# Nanobody mutations at a histidine loop and aromatic pocket

A histidine on a surface loop marks the site addressed here on an MmcQ/YjbR family DNA-binding protein from Coriobacteriia. It offers a ring for packing and a backbone for hydrogen bonding, beside a pocket of aromatic and aliphatic side chains. All structures and binding effects below are computed predictions, not experimental findings.

Target sequence: MTRDELLALVADRYQTTPEHLWERWPGYAVLRNTSNQKWYGVVMDVPAGRLGLEDAAPDERVDILNVKVDPDDSLVLRLSQDILPAYHMSRRNWVSVRLARVPGELVGELIETSRRLTA

Starting nanobody (VHH): AVQLQASGGGFVQPGGSLRLSCAASGFIFGLETSGWFRQAPGKEREFVSAINWDDGSTYYADSVKGRFTISRDNSKNTVYLQMNSLRAEDTATYYCARSPFESAEAVRQAELYPVWGQGTQVTVSS

In silico complex, binder last:
């Protein structure tokens, strides 16, 4: 799934408008649950080297989506090479999804779960 | 929009104490990390302390450990920085900030805080 497809999906399904809160990182965006204003997702472009990825140049920027997960599911989800320990956030309660490498159906399911957990 | 109001600064002698407050108004949900930073004239802004609102985890710069204590009051949406045993090198403008990022590495990086309050001056001098 591409970044633009993700942003279109959450706008259509949840009426989410991404919030760009970081001037230095214009690619960072917050996905906010409109019912309670809690953050259910954070989209970031991150150098592959900072993610520990071996299948990309270290300076290559990779689009990730941070989503909240049940801690009991975190380790099972991370058995996939494309679901990473959360970047910048709690690794118990969050995971990083490598958007380009994960099917849109799975991304959609992870977003729906994150919205329920942040409700 | 979120607004942060820092207060409690002042003039104090070495060895004295001050308590800074940072009151938040507006929609603060999702900004689970409160941080304190300081900047002396001609120097870069540096990390002082941070607290996570969800689990209460605290973080301190080495230069302030044992002297400063960060705390929060859930009922007032306010974070406090208790500063004891103040020294001349603690003289600075103190800023409070909020961030969604919770990792020990991220809480120390001023550039990762999207929301900032106005500064409050702390002056420690004989």
């Amino acid at each position: 799934m591409t970044r633009d497809e993700l942003l279109a999906l959450v706008a259509d399904r949840y009426q989410t408008t991404p919030e760009h809160l970081w001037e230095r990182w214009p690619g960072y965006a917050v996905l906010r649950n409109t019912s309670n204003q809690k953050w259910y997702g954070v989209v970031m472009d991150v150098p592959a080297g900072r993610l520990g990825l071996e299948d990309a140049a270290p300076d290559e920027r990779v689009d990730i989506l941070n989503v909240k997960v049940d801690p009991d599911d975190s380790l099972v989800l991370r058995l996939s090479q494309d679901i990473l320990p959360a970047y910048h956030m709690s690794r118990r309660n969050w995971v990083s999804v490598r958007l380009a490498r994960v099917p849109g159906e799975l991304v959609g399911e992870l977003i729906e779960t994150s919205r329920r957990l942040t409700a | 929009a979120v607004q942060l109001q820092a207060s409690g600064g002042g003039f104090v002698q070495p060895g004295g104490s001050l308590r800074l407050s940072c009151a938040a108004s507006g929609f603060i949900f999702g900004l689970e990390t409160s941080g304190w930073f300081r900047q002396a004239p001609g120097k870069e802004r540096e990390f002082v302390s941070a607290i996570n609102w969800d689990d209460g985890s605290t973080y301190y710069a080495d230069s302030v450990k044992g002297r400063f204590t960060i705390s929060r009051d859930n009922s007032k949406n306010t974070v406090y920085l208790q500063m004891n045993s103040l020294r001349a090198e603690d003289t600075a403008t103190y800023y409070c900030a909020r961030s969604p990022f919770e990792s020990a590495e991220a809480v120390r990086q001023a550039e990762l805080y999207p929301v900032w309050g106005q500064g409050t001056q702390v002056t420690v001098s004989s």

Numbering is sequential along each chain and follows no antibody scheme. Each candidate is made from, and compared with, the best design so far, called the parent.

## CDR3 and the pocket rim

The first candidate carries E111R, replacing a CDR3 glutamate that forms a salt bridge with target R24 and rests against W25. With this mutation applied, predicted binding is reduced. The arginine retains the W25 contact but lies near target R24 and R50, so repulsion probably replaces attraction.

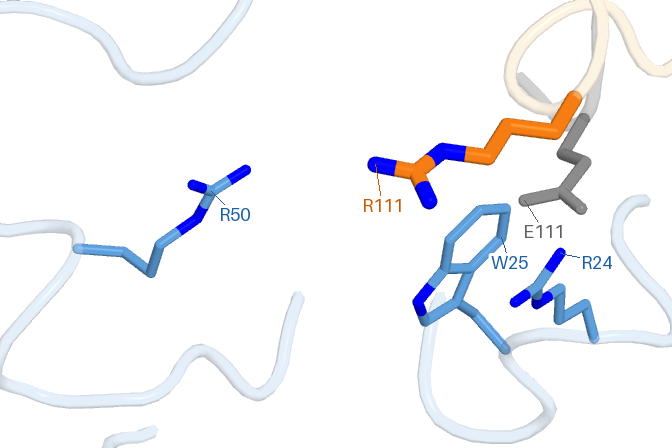
E111R, with the old side chain gray, the new one orange, and target R24, W25 and R50 blue. In every panel, a dashed line is a polar contact in that particular model; some don't hold up in repeat predictions, and the text doesn't count them.

S103Y replaces a CDR3 serine that hydrogen-bonds to the backbone of target H88 through both its main chain and its hydroxyl. Modelled binding trails that of the parent. Tyrosine keeps the main-chain bond and reaches target R91, but the hydroxyl bond is lost, and the ring may be too bulky here.

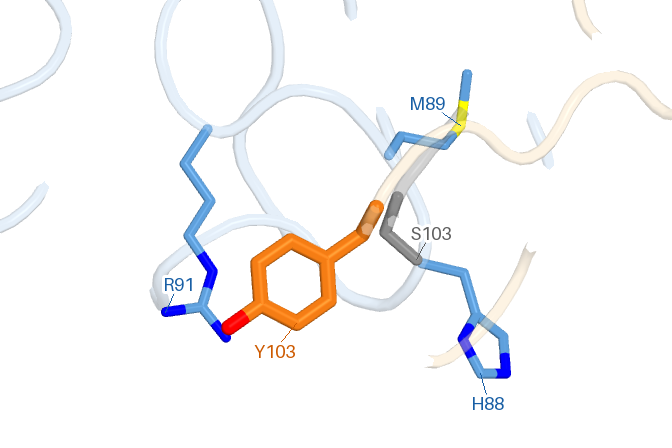
S103Y beside target H88, M89 and R91.

G30I, F101V and E111M are tested together. Binder G30 grazes target Q37 and W39, E111 pairs with R24, and F101 occupies the pocket formed by W22, Y28, V42, M44, H88 and M89. The predicted effect is to reduce binding sharply, and no reliable pose emerges. An underfilled pocket and a missing salt bridge could both contribute.

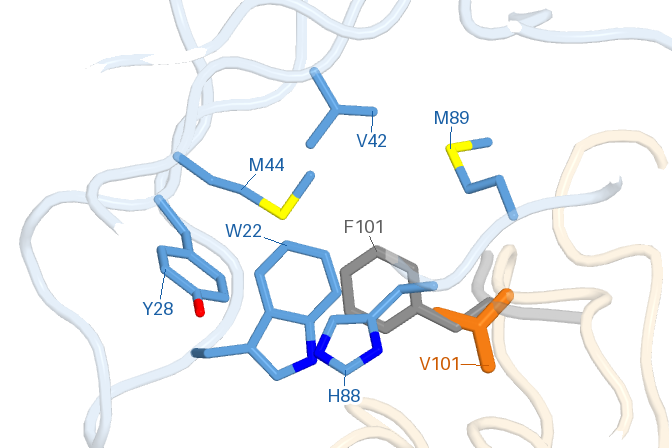
F101V among target W22, Y28, V42, M44, H88 and M89.

## CDR1 and the neighboring CDR3 positions

F29V alters a CDR1 residue that lies against target Q37 and K38 and hydrogen-bonds through its backbone to R32 and W39. With F29V applied, binding is expected to be maintained. Valine keeps only the K38 contact, suggesting that the aromatic ring is dispensable.

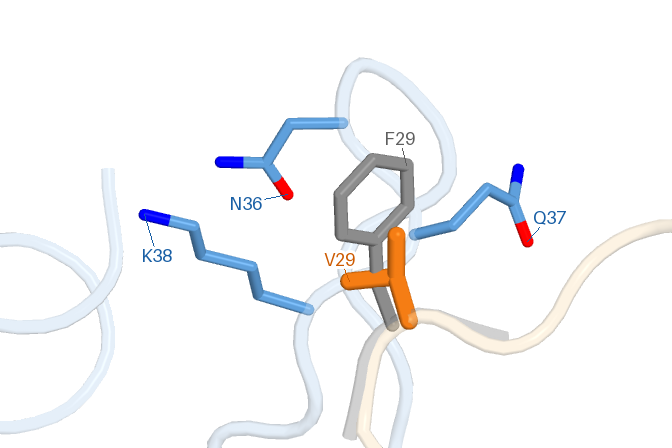
F29V near target N36, Q37 and K38.

F29N puts a polar amide in place of the same ring. Computed binding resembles that of the parent. Asparagine touches target K38 and bonds to the backbone of N36, which binder F27 now also contacts. This edge seems to accept varied chemistry, and the parent keeps F29.

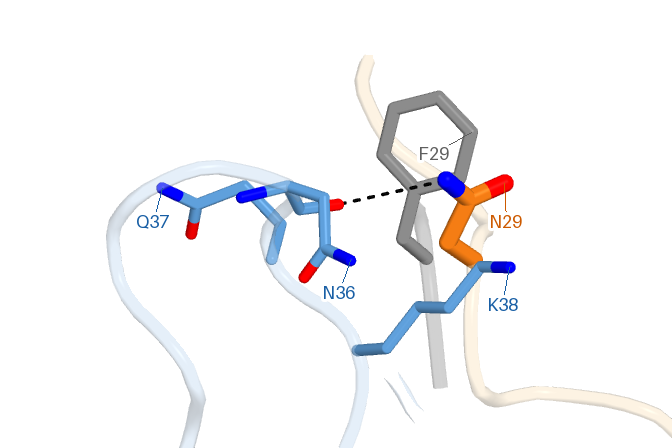
F29N near target N36, Q37 and K38.

The next candidate combines F29V with P100I and S103D. Binder P100 rests on target W22 and W39, while S103 bonds to H88. The predicted effect on binding is essentially nil, and the set is not retained. I100 trades W22 for target V42 and M89, and D103 still hydrogen-bonds to H88 without the main-chain pairing. Gains and losses may cancel.

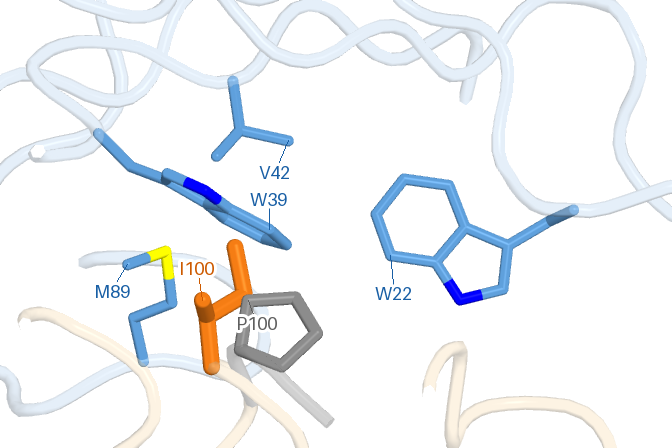
P100I with target W22, W39, V42 and M89.

L31F, F101Y and S103Y change binder residues that contact target W39, the pocket and H88, respectively. With these applied, predicted binding is greatly reduced, and the complex cannot be placed with confidence. S103Y is already unfavorable alone, and a buried hydroxyl at 101 or extra bulk at 31 may add to the cost.

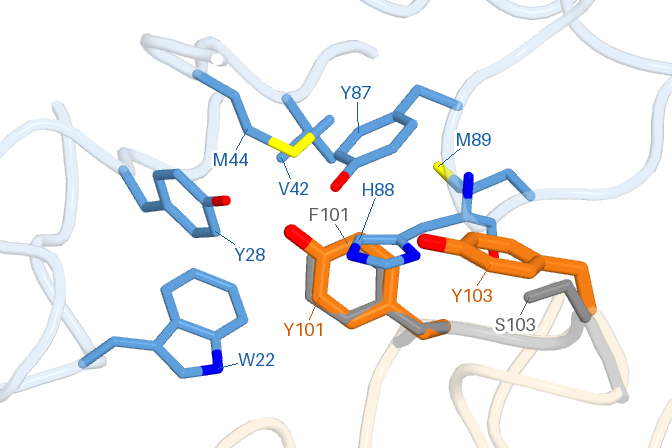
F101Y and S103Y laid onto the parent's pose, near target W22, Y28, H88 and M89.

S34V changes a CDR1 serine that has no persistent target contact. Modelled binding surpasses that of the parent, and this candidate takes its place. Valine also makes no lasting contact, although binder E102 now touches target M89. The benefit is presumably indirect, perhaps through firmer support of the binding loops.

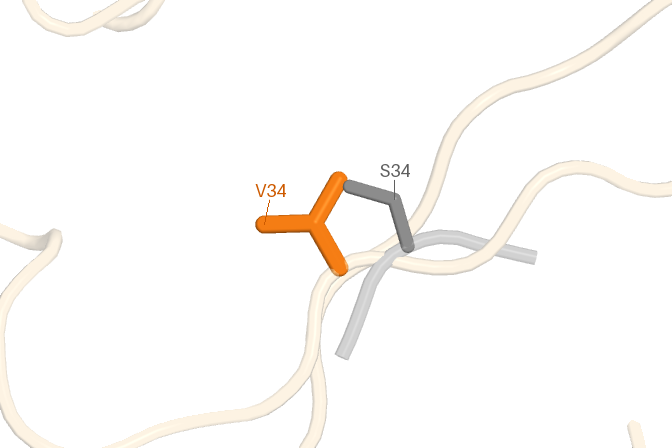
S34V, with no target residue close enough to be drawn.

## CDR3 along the histidine loop and pocket

I28T, E102S and E105R follow. Binder I28 has no regular partner, E102 pairs its backbone with target H88 and touches M89, and E105 only brushes H88. The predicted effect is to improve binding, and all three are carried forward. S102 keeps the pairing and exchanges the M89 contact for a hydrogen bond to the backbone of target S90, while T28 and R105 make no steady contact. The new bond is a plausible cause, but the mutations are not tested separately.

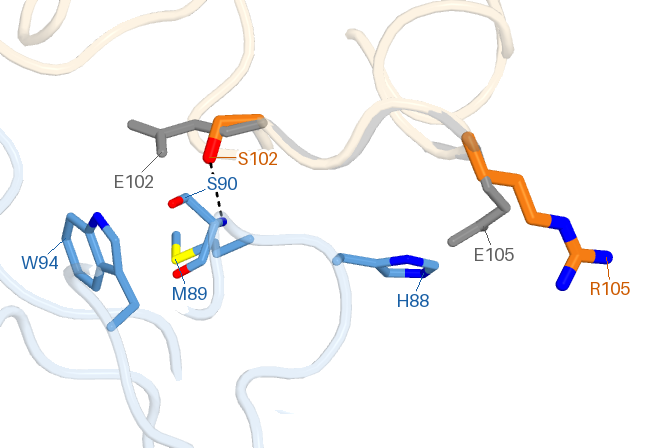
E102S and E105R near target H88, M89, S90 and W94.

F101K substitutes a flexible cation for the binder's ring in the pocket. With it applied, expected binding falls steeply, leaving no dependable pose. The likely reason is the cost of stripping water from a charge among largely nonpolar side chains.

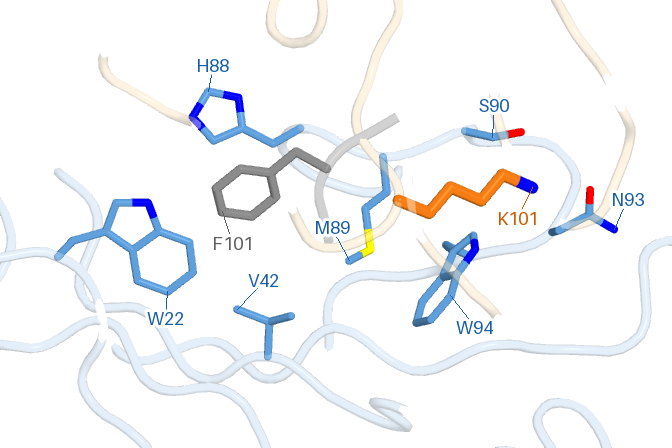
F101K laid onto the parent's pose, near target W22, V42, H88 and M89.

S99F, P100E and S102W flank that ring. Binder S99 grazes target W39, P100 now contacts W22, W39 and V42, and S102 bonds to H88 and S90. Computed binding trails the parent's by a wide margin, with no trustworthy pose. A carboxylate on a nonpolar surface, crowding by two new rings, or both may be responsible.

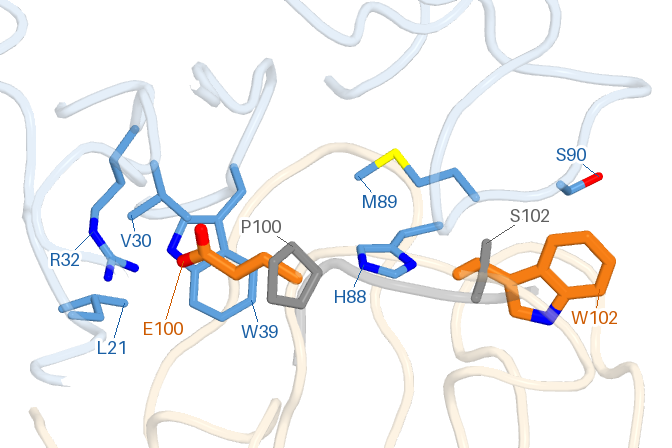
P100E and S102W laid onto the parent's pose, near target V30, W39, H88 and S90.

F101H offers the pocket a smaller, more polar ring than phenylalanine. The predicted effect is a large loss of binding. Histidine retains target M44 and H88 but loses W22, Y28, V42 and M89, suggesting that aromaticity is insufficient without matching size and hydrophobicity.

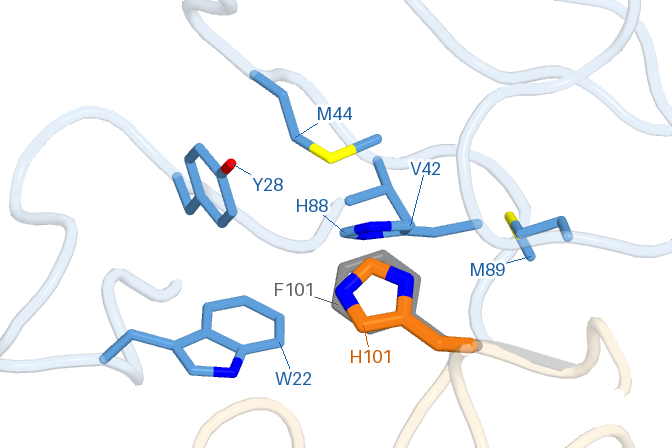
F101H among target W22, Y28, V42, M44, H88 and M89.

## The W39 face and adjoining pocket

E32D, S99G and S102D are introduced together. Binder E32 lies against target W39, S99 skims it, and S102 bonds to H88 and S90. With these applied, predicted binding is maintained, and the parent stays. D32 and G99 meet W39 as before, and binder L31 regains it. D102 preserves both hydrogen bonds and touches target M89 and S90, so a short polar residue may suffice there.

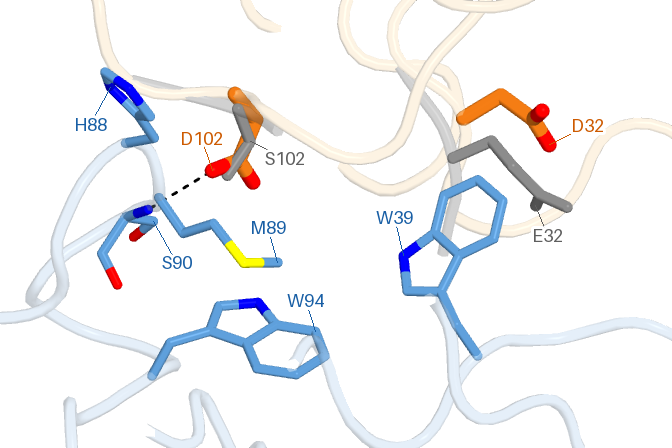
S102D and E32D with target W39, H88, M89, S90 and W94.

L31I moves the branch point of a CDR1 side chain that, in this parent, contacts target K68 and T118. Modelled binding surpasses that of the parent, and the mutation is kept. Isoleucine retains T118 and exchanges K68 for W39 and W94. These tryptophans probably make better partners for an aliphatic group, outweighing the contact lost between binder F101 and target M89.

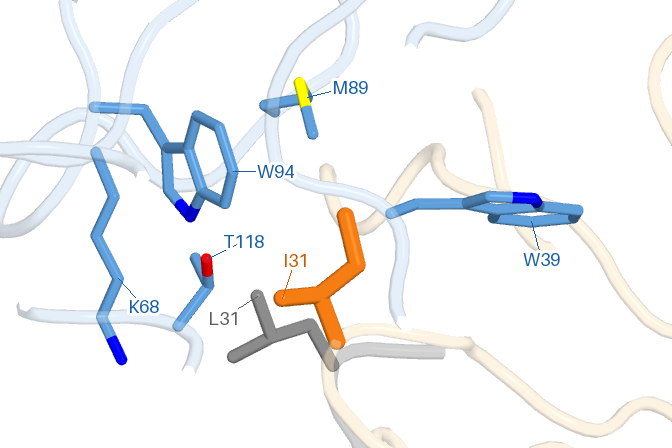
L31I among target W39, K68, W94 and T118.

S99K lengthens and charges a binder residue that scarcely reaches target W39. The computed effect is to reduce binding. Lysine gains no contact, while binder A106 and L112 both lose target H88. A shift in CDR3 may be the cause, and a new contact between binder T28 and target K38 apparently does not compensate.

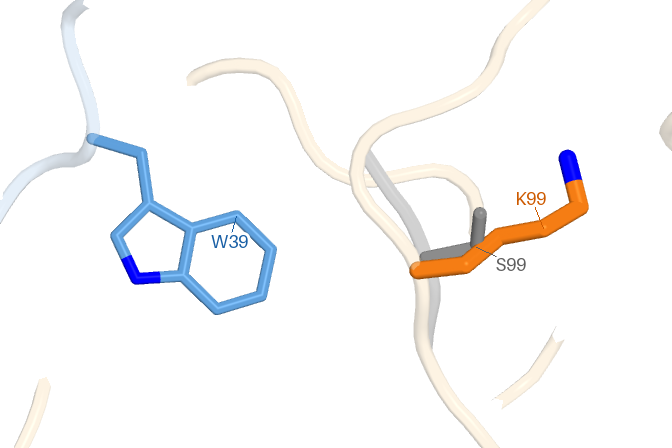
S99K beside target W39.

P100L, S103D and R108I all lie in CDR3. Binder P100 now contacts target W22, V30, W39 and V42, S103 lies along H88 and M89, and R108 has no stable partner. With these applied, predicted binding is reduced. L100 trades W22 for M89, D103 stays bonded to H88, I108 remains unengaged, and F101 exchanges V42 for M89. Because similar changes at 100 and 103 are tolerated in an earlier candidate, the contacts do not clearly explain the loss.

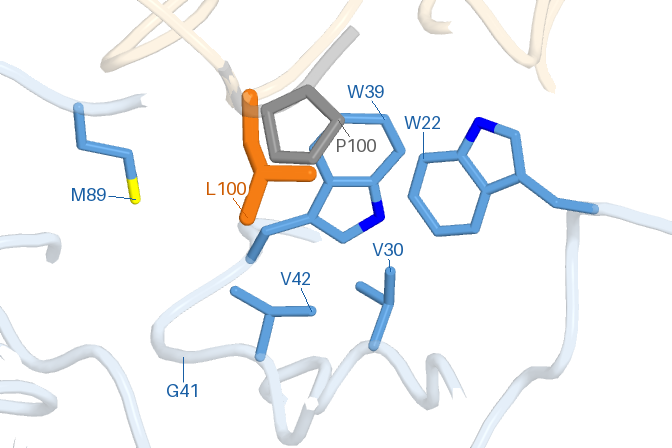
P100L with target W22, V30, W39, V42 and M89.

P100W, S102Q and Y113L replace the same proline, the serine bonded to target H88 and S90, and a tyrosine that brushes target W22. Expected binding falls far behind that of the parent, and no pose is reliable. Tryptophan may overfill the proline's space, although the other mutations could share responsibility.

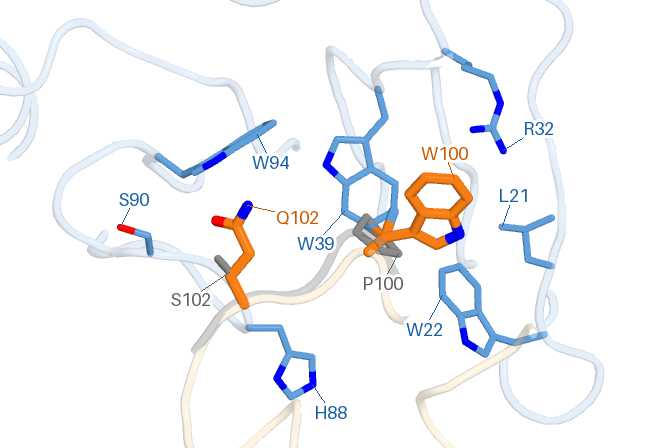
P100W and S102Q near target W22, W39, H88 and S90.

F101R replaces the ring contacting target W22, Y28, V42, M44 and H88 with a long side chain ending in a flat cation. The predicted effect is to reduce binding severely, with no credible pose. As with lysine, charge appears poorly suited to this pocket.

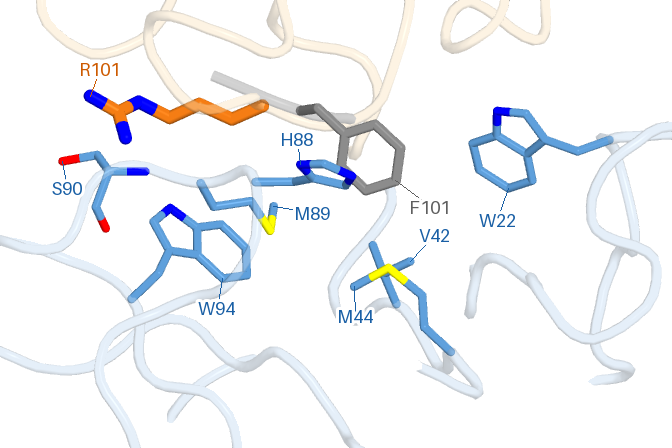
F101R laid onto the parent's pose, near target W22, V42, M44 and H88.

## The interface as a whole

The best design overall carries I28T, L31I, S34V, E102S and E105R. Its interface is modelled with confidence, and its predicted binding is far better than that of the starting nanobody.

Final sequence: AVQLQASGGGFVQPGGSLRLSCAASGFTFGIETVGWFRQAPGKEREFVSAINWDDGSTYYADSVKGRFTISRDNSKNTVYLQMNSLRAEDTATYYCARSPFSSARAVRQAELYPVWGQGTQVTVSS

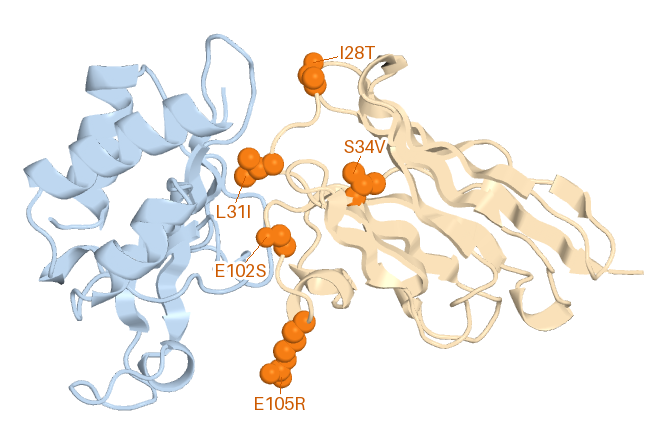
The final complex, with the target pale blue, the binder pale orange and the mutated side chains as orange spheres.

The predictions favor phenylalanine at binder position 101, filling the hydrophobic pocket, with a compact P100 beside it on target W22, V30, W39 and V42. Small polar residues suit 102 and 103, where the binder backbone pairs with target H88 and the side chain at 102 reaches S90. Glutamate at 111 complements target R24, while binder L112 and P114, never varied, cover target L21, W22 and W25. In CDR1, the models prefer isoleucine at 31 against target W39, W94 and T118, and valine at 34 away from direct contact. Position 29 is permissive.

The predictions disfavor charged or more polar replacements at binder position 101, positive charge at 111, lysine at 99 and tyrosine at 103. Large aromatic residues at 99, 100 and 102 also appear best avoided, although that evidence comes only from combined mutations.